Designing a minibinder against a DUF5655 domain-containing protein

The target is a DUF5655 domain-containing protein from Bacteroidota.

Target sequence: MRTYHPRLSEAKTWDYIEKRYIANWQDVHERLVELIRHIKSSDYKDRLYGSTSMDKLVISIYNPIDYDKEVLHITFDTWTRKWNFKYFAMPFQKPQFVRTYDEEQGIEKFDNFIKMLKWQKITSL

Starting binder sequence: MTLRELFRKMHRYFFRIYERAKKQGKNVEKDKRIAELFLEAANKVTDEDNKEEYSELEVDMFVMAFEDMDEDEQIAYLEKLLQ

All structures and binding effects here are computed rather than measured.

How does isoleucine in place of the binder's Glu56 look for binding? Unremarkable, with predicted binding about unchanged. Glu56, on helix 4, forms salt bridges with the target's Lys56 and Lys86, while isoleucine only grazes them and His73. Those bridges appear dispensable here, and the starting design remains the parent, the best design so far.

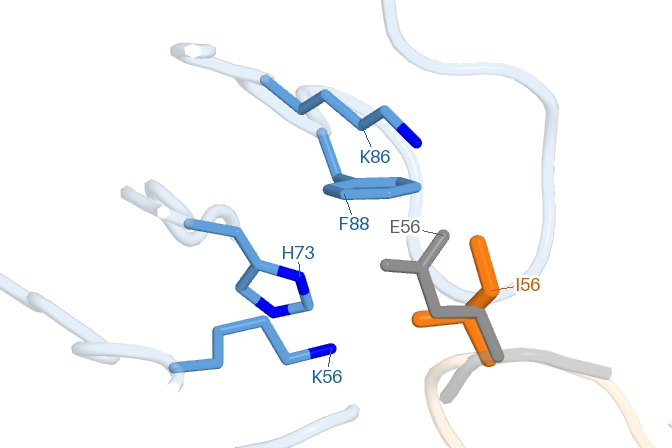
Isoleucine in place of Glu56 near the target's Lys56, His73 and Lys86, with the old side chain gray, the new one orange and target residues blue. These views use one predicted model apiece and draw its polar contacts as dashes; only those that persist from model to model count as bonds in the text.

What is the impact of phenylalanine in place of Tyr13? Predicted binding strength is essentially unaffected. This helix 1 residue gives up its hydrogen bond to the target's Arg20 but still rests against Trp25 and Met54, suggesting that the hydroxyl adds little. The parent stays.

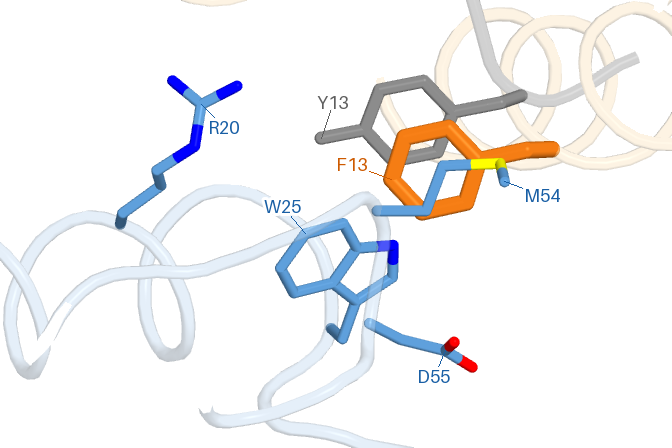
Phenylalanine in place of Tyr13, with the target's Arg20, Trp25 and Met54.

Would isoleucine in place of Leu57 be preferred over the parent? Yes, it is predicted to bind far better. Both side chains sit on helix 4 against the target's Tyr67, Pro91 and Phe92. Nearby, the binder's Glu56 gains contact with Phe88, and its Tyr54 with Met1. Isoleucine branches closer to the backbone, which may fit this hydrophobic patch more snugly. This variant becomes the parent.

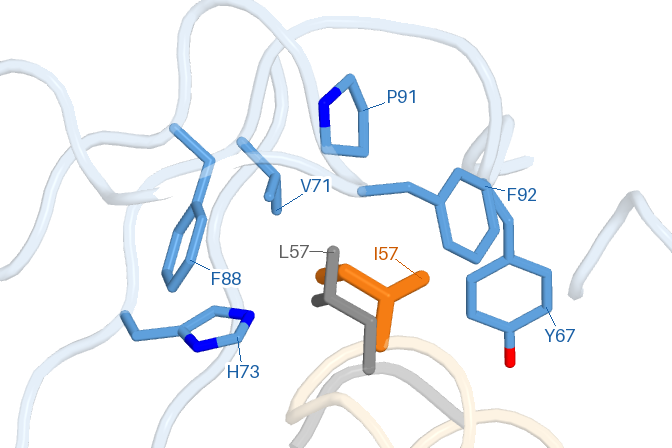
Isoleucine in place of Leu57, with the target's Tyr67, Phe88, Pro91 and Phe92.

Are arginine in place of Tyr13, tyrosine in place of Arg20 and tryptophan in place of Phe62 together expected to enhance or reduce affinity? They are expected to reduce it sharply. In the parent, Tyr13 hydrogen-bonds to the target's Arg20, the binder's Arg20 pairs with Asp27, and Phe62 touches Met1 and His5. The variant has no reliably modelled binding position, so its contacts cannot explain the loss. It is set aside.

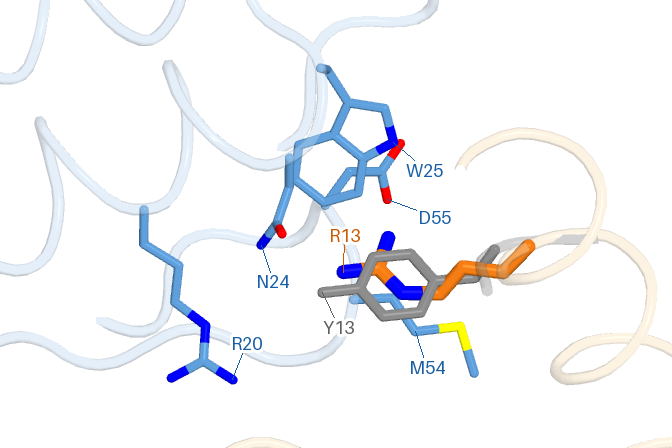
Arginine in place of Tyr13, with the target's Arg20, Trp25 and Met54.

True or false: does tyrosine in place of Glu58 strengthen binding? False; predicted binding is essentially unchanged. The glutamate on helix 4 leans on the target's Phe92, whereas tyrosine only brushes Phe92 and Arg2. The ring seems to find no firm partner, and the parent stays.

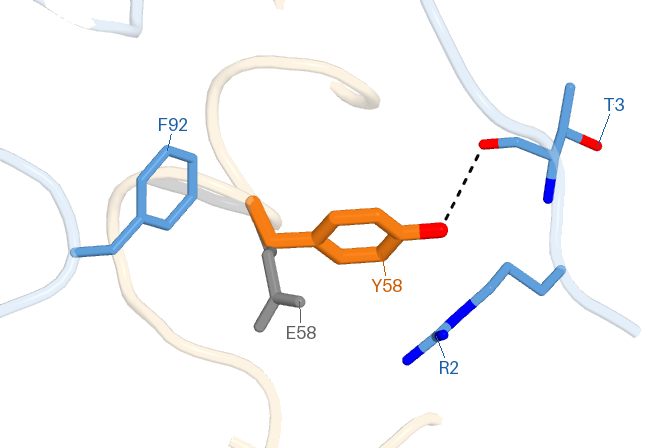
Tyrosine in place of Glu58, with the target's Arg2, Thr3 and Phe92.

Do arginine in place of Lys9, phenylalanine in place of Tyr54 and leucine in place of Met61 make a better or a worse binder? A much worse one, by prediction. Arg9 hardly reaches the target's Met54, which lysine lay against. The loop residue Phe54 lacks the hydroxyl that bonded to the backbone of the target's Met1. Leu61 keeps His5 and Tyr67 but loses Phe92. Any of these could contribute, and none is kept.

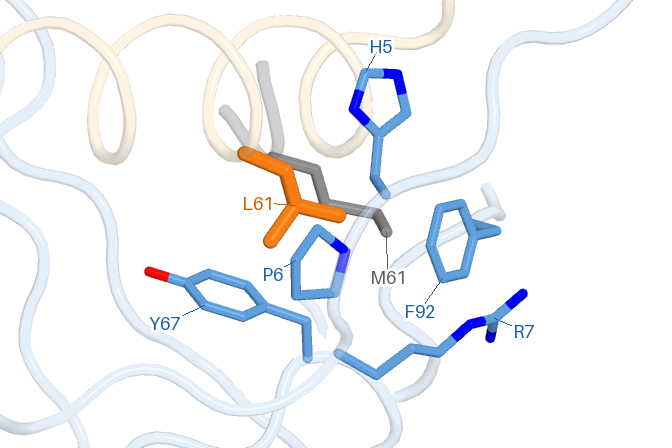
Leucine in place of Met61, with the target's His5, Tyr67 and Phe92.

How do leucine in place of Ile17, lysine in place of Ala21 and tyrosine in place of Glu58 look for binding? Promising: predicted binding improves greatly. On helix 1, Leu17 settles against the target's Asn24 and Trp25, which isoleucine only skimmed, and Lys21 reaches Asn24 where alanine had no steady partner. Tyr58 trades Phe92 for His5, adding a backbone hydrogen bond. Elsewhere, the binder's Phe7 meets Thr3, and its Asp49 bonds to the Met1 backbone.

Tyr58 alone made no difference, so the helix 1 replacements probably matter, by themselves or in concert with it. All three carry forward into the new parent.

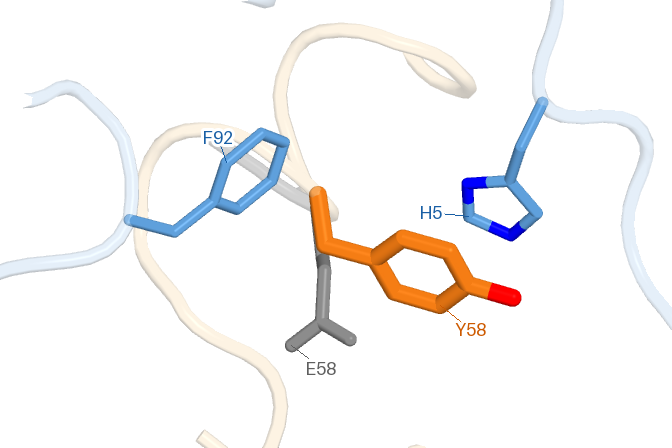
Tyrosine in place of Glu58, with the target's His5 and Phe92.

What does glutamate in place of Asp68 do to binding strength? Predicted strength decreases. The salt bridge from helix 4 to the target's Lys12 survives, but the binder's Phe7 and Asp49 lose contacts at the target's N-terminus. The longer side chain may preserve its bridge by nudging the binder out of position. Aspartate stays.

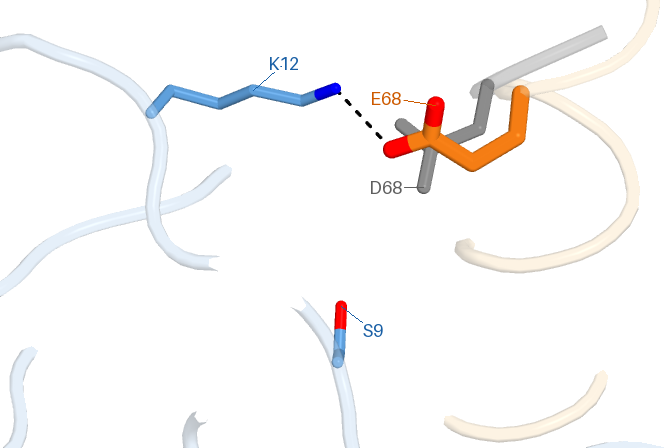
Glutamate in place of Asp68, with the target's Ser9 and Lys12.

Would leucine in place of Tyr58, threonine in place of Met61 and asparagine in place of Tyr77 be preferred? No, the parent is predicted to bind better. Leu58 touches the target's His5 without the backbone hydrogen bond. The short Thr61 keeps Tyr67 but loses His5, Arg7 and Phe92. On helix 5, Asn77 misses the Tyr4 backbone that tyrosine bonded to. Smaller side chains seem to lack reach, though their effects cannot be separated.

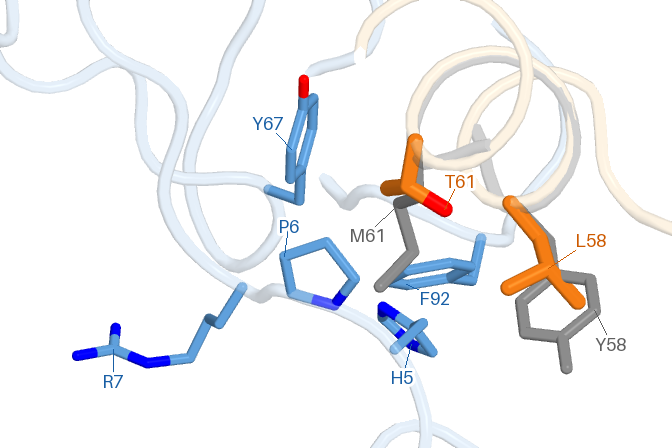
Threonine in place of Met61 and leucine in place of Tyr58, with the target's His5, Arg7, Tyr67 and Phe92.

Is asparagine in place of Gln24 expected to enhance or reduce affinity? It is expected to reduce it. Glutamine on helix 1 hydrogen-bonds to the backbone of the target's Ala23. Asparagine has the same amide but is one carbon shorter, apparently too short for that bond. Contacts with the target's N-terminus also slip, and glutamine stays.

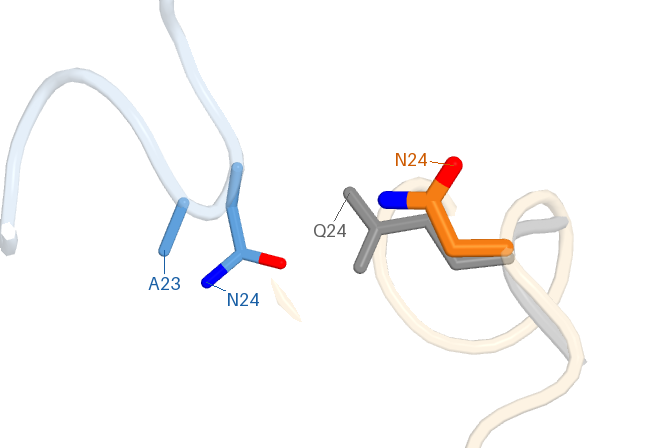
Asparagine in place of Gln24, with the target's Ala23 and Asn24.

True or false: does phenylalanine in place of Tyr77 strengthen binding? False; predicted binding gets weaker. Without a hydroxyl, this residue loses its bond to the backbone of the target's Tyr4 and has no lasting contact. The binder's Leu3 and Phe7 also let go of Met1. This hydroxyl seems to help secure the target's N-terminal stretch, and tyrosine stays.

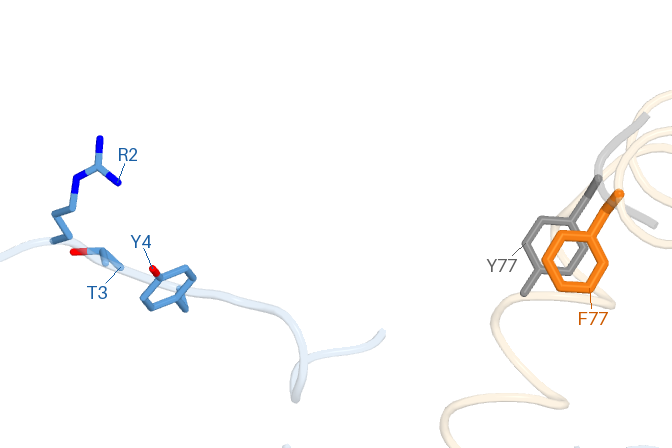
Phenylalanine in place of Tyr77, with the target's Arg2, Thr3 and Tyr4.

Does lysine in place of Glu56 make a better or a worse binder? A far worse one, by prediction. Glutamate pairs with the target's Lys86 and touches Phe88, while lysine puts a positive charge beside Lys86. Since uncharged isoleucine was tolerated in the starting design, repulsion is a likelier cause than the missing bridge. The parent stays.

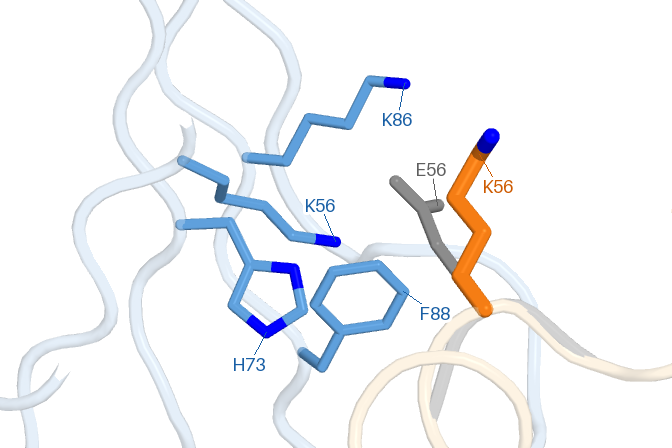
Lysine in place of Glu56, with the target's Lys56, Lys86 and Phe88.

How does leucine in place of Tyr13 look for binding? Poor; predicted binding deteriorates badly. Leucine keeps the target's Met54 but loses Arg20, Trp25 and Asp55. The binder's Arg16 also loses its salt bridge to Asp55, and Leu17 parts from Trp25. Given that phenylalanine was tolerated earlier, the aromatic ring appears to be what counts. Tyrosine stays.

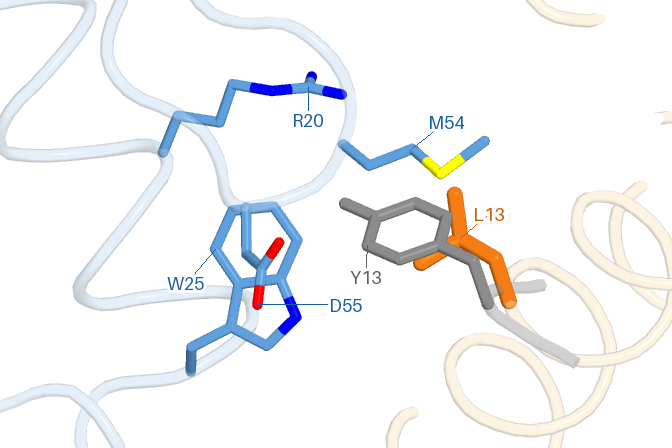
Leucine in place of Tyr13, with the target's Arg20, Trp25, Met54 and Asp55.

What is the impact of glutamate in place of Asp60, valine in place of Phe62 and phenylalanine in place of Met64? Predicted binding strength falls steeply. Glu60 keeps a hydrogen bond to the target's His73 but loses the Ser53 bond and the Lys56 salt bridge. Val62 no longer reaches Thr3. Phe64 meets Ser9, leaving the Ser53, Val58 and Tyr67 surface that methionine covered. Helix 4 probably fits less well, with no single cause isolated, and the parent stays.

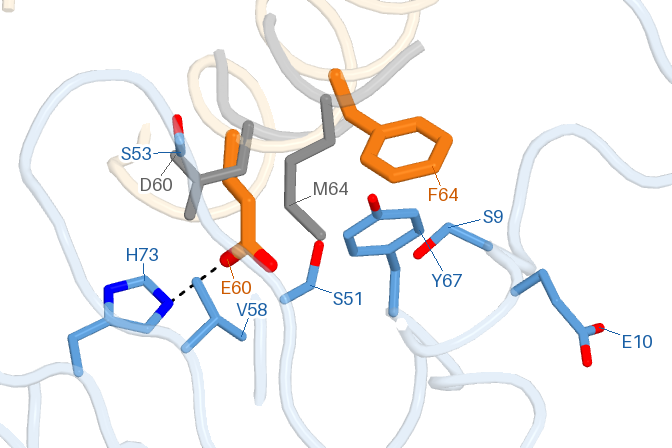
Phenylalanine in place of Met64 and glutamate in place of Asp60, with the target's Ser9, Ser53, Val58, Tyr67 and His73.

Would glutamate in place of Lys44, methionine in place of Phe62 and tyrosine in place of Met64 be preferred? No, the parent is predicted to bind better. Position 44, on helix 2, loses a faint contact with the target's Met1, and Met62 loses Thr3. Tyr64 turns toward Ser9, Lys12 and Ser51 and bonds to the Glu10 backbone. Both rings tried at 64 leave methionine's site, hinting that it suits a flexible chain, though neither was tested alone.

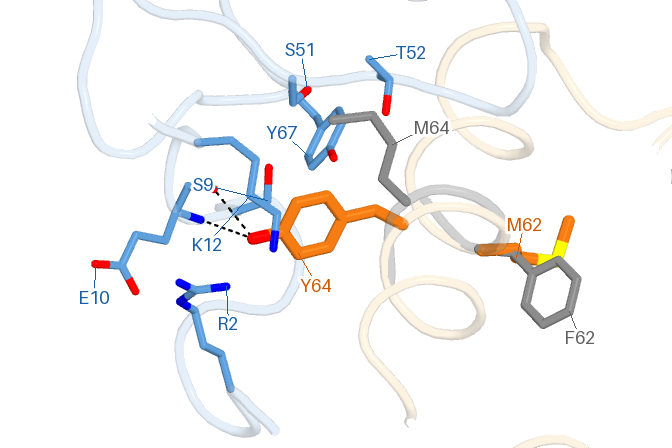
Tyrosine in place of Met64 and methionine in place of Phe62, with the target's Ser9, Glu10, Lys12 and Ser51.

Are lysine in place of Tyr13, tyrosine in place of Arg20 and tyrosine in place of Met61 expected to enhance or reduce affinity? They are expected to reduce it severely. The replacements remove the ring beside the target's Trp25, the charge paired with Asp27 and the flexible chain against Tyr67 and Phe92. The modelled complex is too uncertain to show what takes over, and the parent stays.

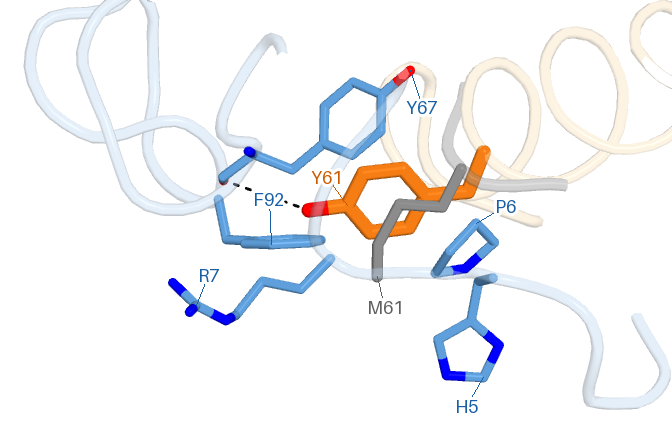
Tyrosine in place of Met61, with the target's His5, Arg7, Tyr67 and Phe92.

True or false: do arginine in place of Leu3, leucine in place of Tyr13 and isoleucine in place of Leu81 strengthen binding? False; predicted binding gets much weaker. Positions 3 and 81, on helices 1 and 5, both lose the target's Met1. Leu13 touches Trp25 and Met54 this time, but again loses Arg20 and Asp55. It was very costly alone and could explain much of this drop. None is kept.

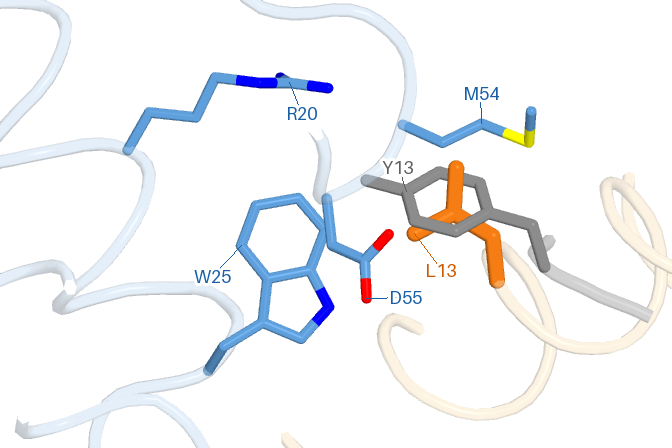
Leucine in place of Tyr13, with the target's Arg20, Trp25, Met54 and Asp55.

Do methionine in place of Lys21, valine in place of Ile57 and histidine in place of Asp68 make a better or a worse binder? The prediction is a much worse one. Met21 only skims the target's Asn24, the smaller Val57 loses Phe88, and His68 swaps the Lys12 salt bridge for a hydrogen bond and side-chain contact. Looser packing and weaker charge pairing may both contribute. The parent stays.

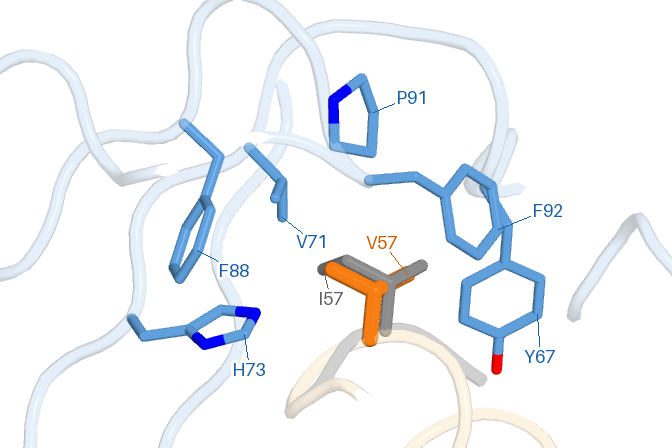
Valine in place of Ile57, with the target's Tyr67, Phe88, Pro91 and Phe92.

How does isoleucine in place of Lys9 look for binding? Poor; predicted binding declines. Both side chains lie against the target's Met54, so the local contacts do not explain the result. Farther off, the binder's Phe7 loses Thr3 and its Asp49 loses Met1. Lysine stays.

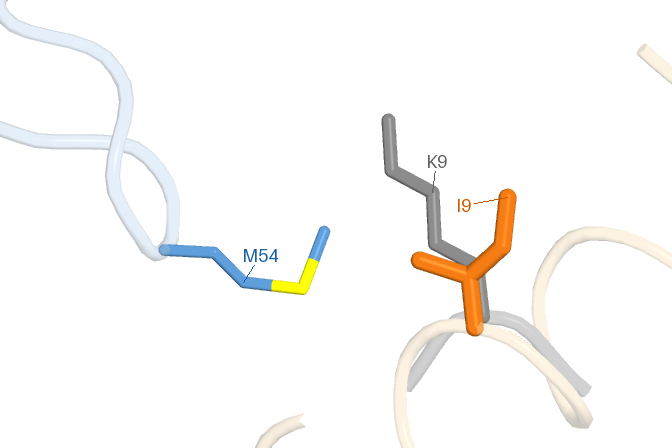
Isoleucine in place of Lys9, with the target's Met54.

The best design overall has leucine in place of Ile17, lysine in place of Ala21, isoleucine in place of Leu57 and tyrosine in place of Glu58. It is predicted to bind far better than the start, with a confidently modelled interface.

Final binder sequence: MTLRELFRKMHRYFFRLYERKKKQGKNVEKDKRIAELFLEAANKVTDEDNKEEYSEIYVDMFVMAFEDMDEDEQIAYLEKLLQ

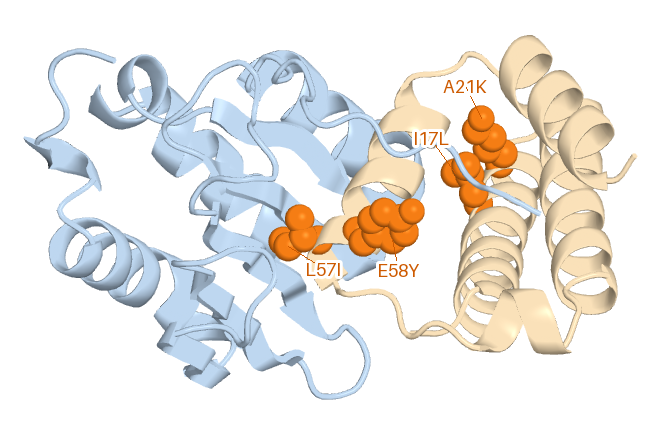
The final complex, with the target pale blue, the binder pale orange and side chains that differ from the start as orange spheres.

On the binder's helix 1, the predictions favor an aromatic ring at 13 against the target's Trp25 and Met54, lysine at 9, and glutamine at 24 to reach the Ala23 backbone. Leu17 and Lys21 near the target's Asn24 are supported as part of a group, along with Tyr58 beside His5.

On helix 4, they favor isoleucine at 57 in the target's Tyr67, Phe88, Pro91 and Phe92 patch, and the short aspartate at 68 facing Lys12. Combined replacements suggest, less firmly, keeping Asp60 for the target's Lys56, flexible methionines at 61 and 64, Phe62 for Thr3, and the binder's Arg20 for Asp27. On helix 5, position 77 is best served by tyrosine's hydroxyl.

The predictions argue against a positive charge at 56, losing the ring at 13, and changing side-chain length at 24 or 68. Many weaker variants also loosen their hold on the target's Met1 and Thr3, so those contacts seem worth preserving.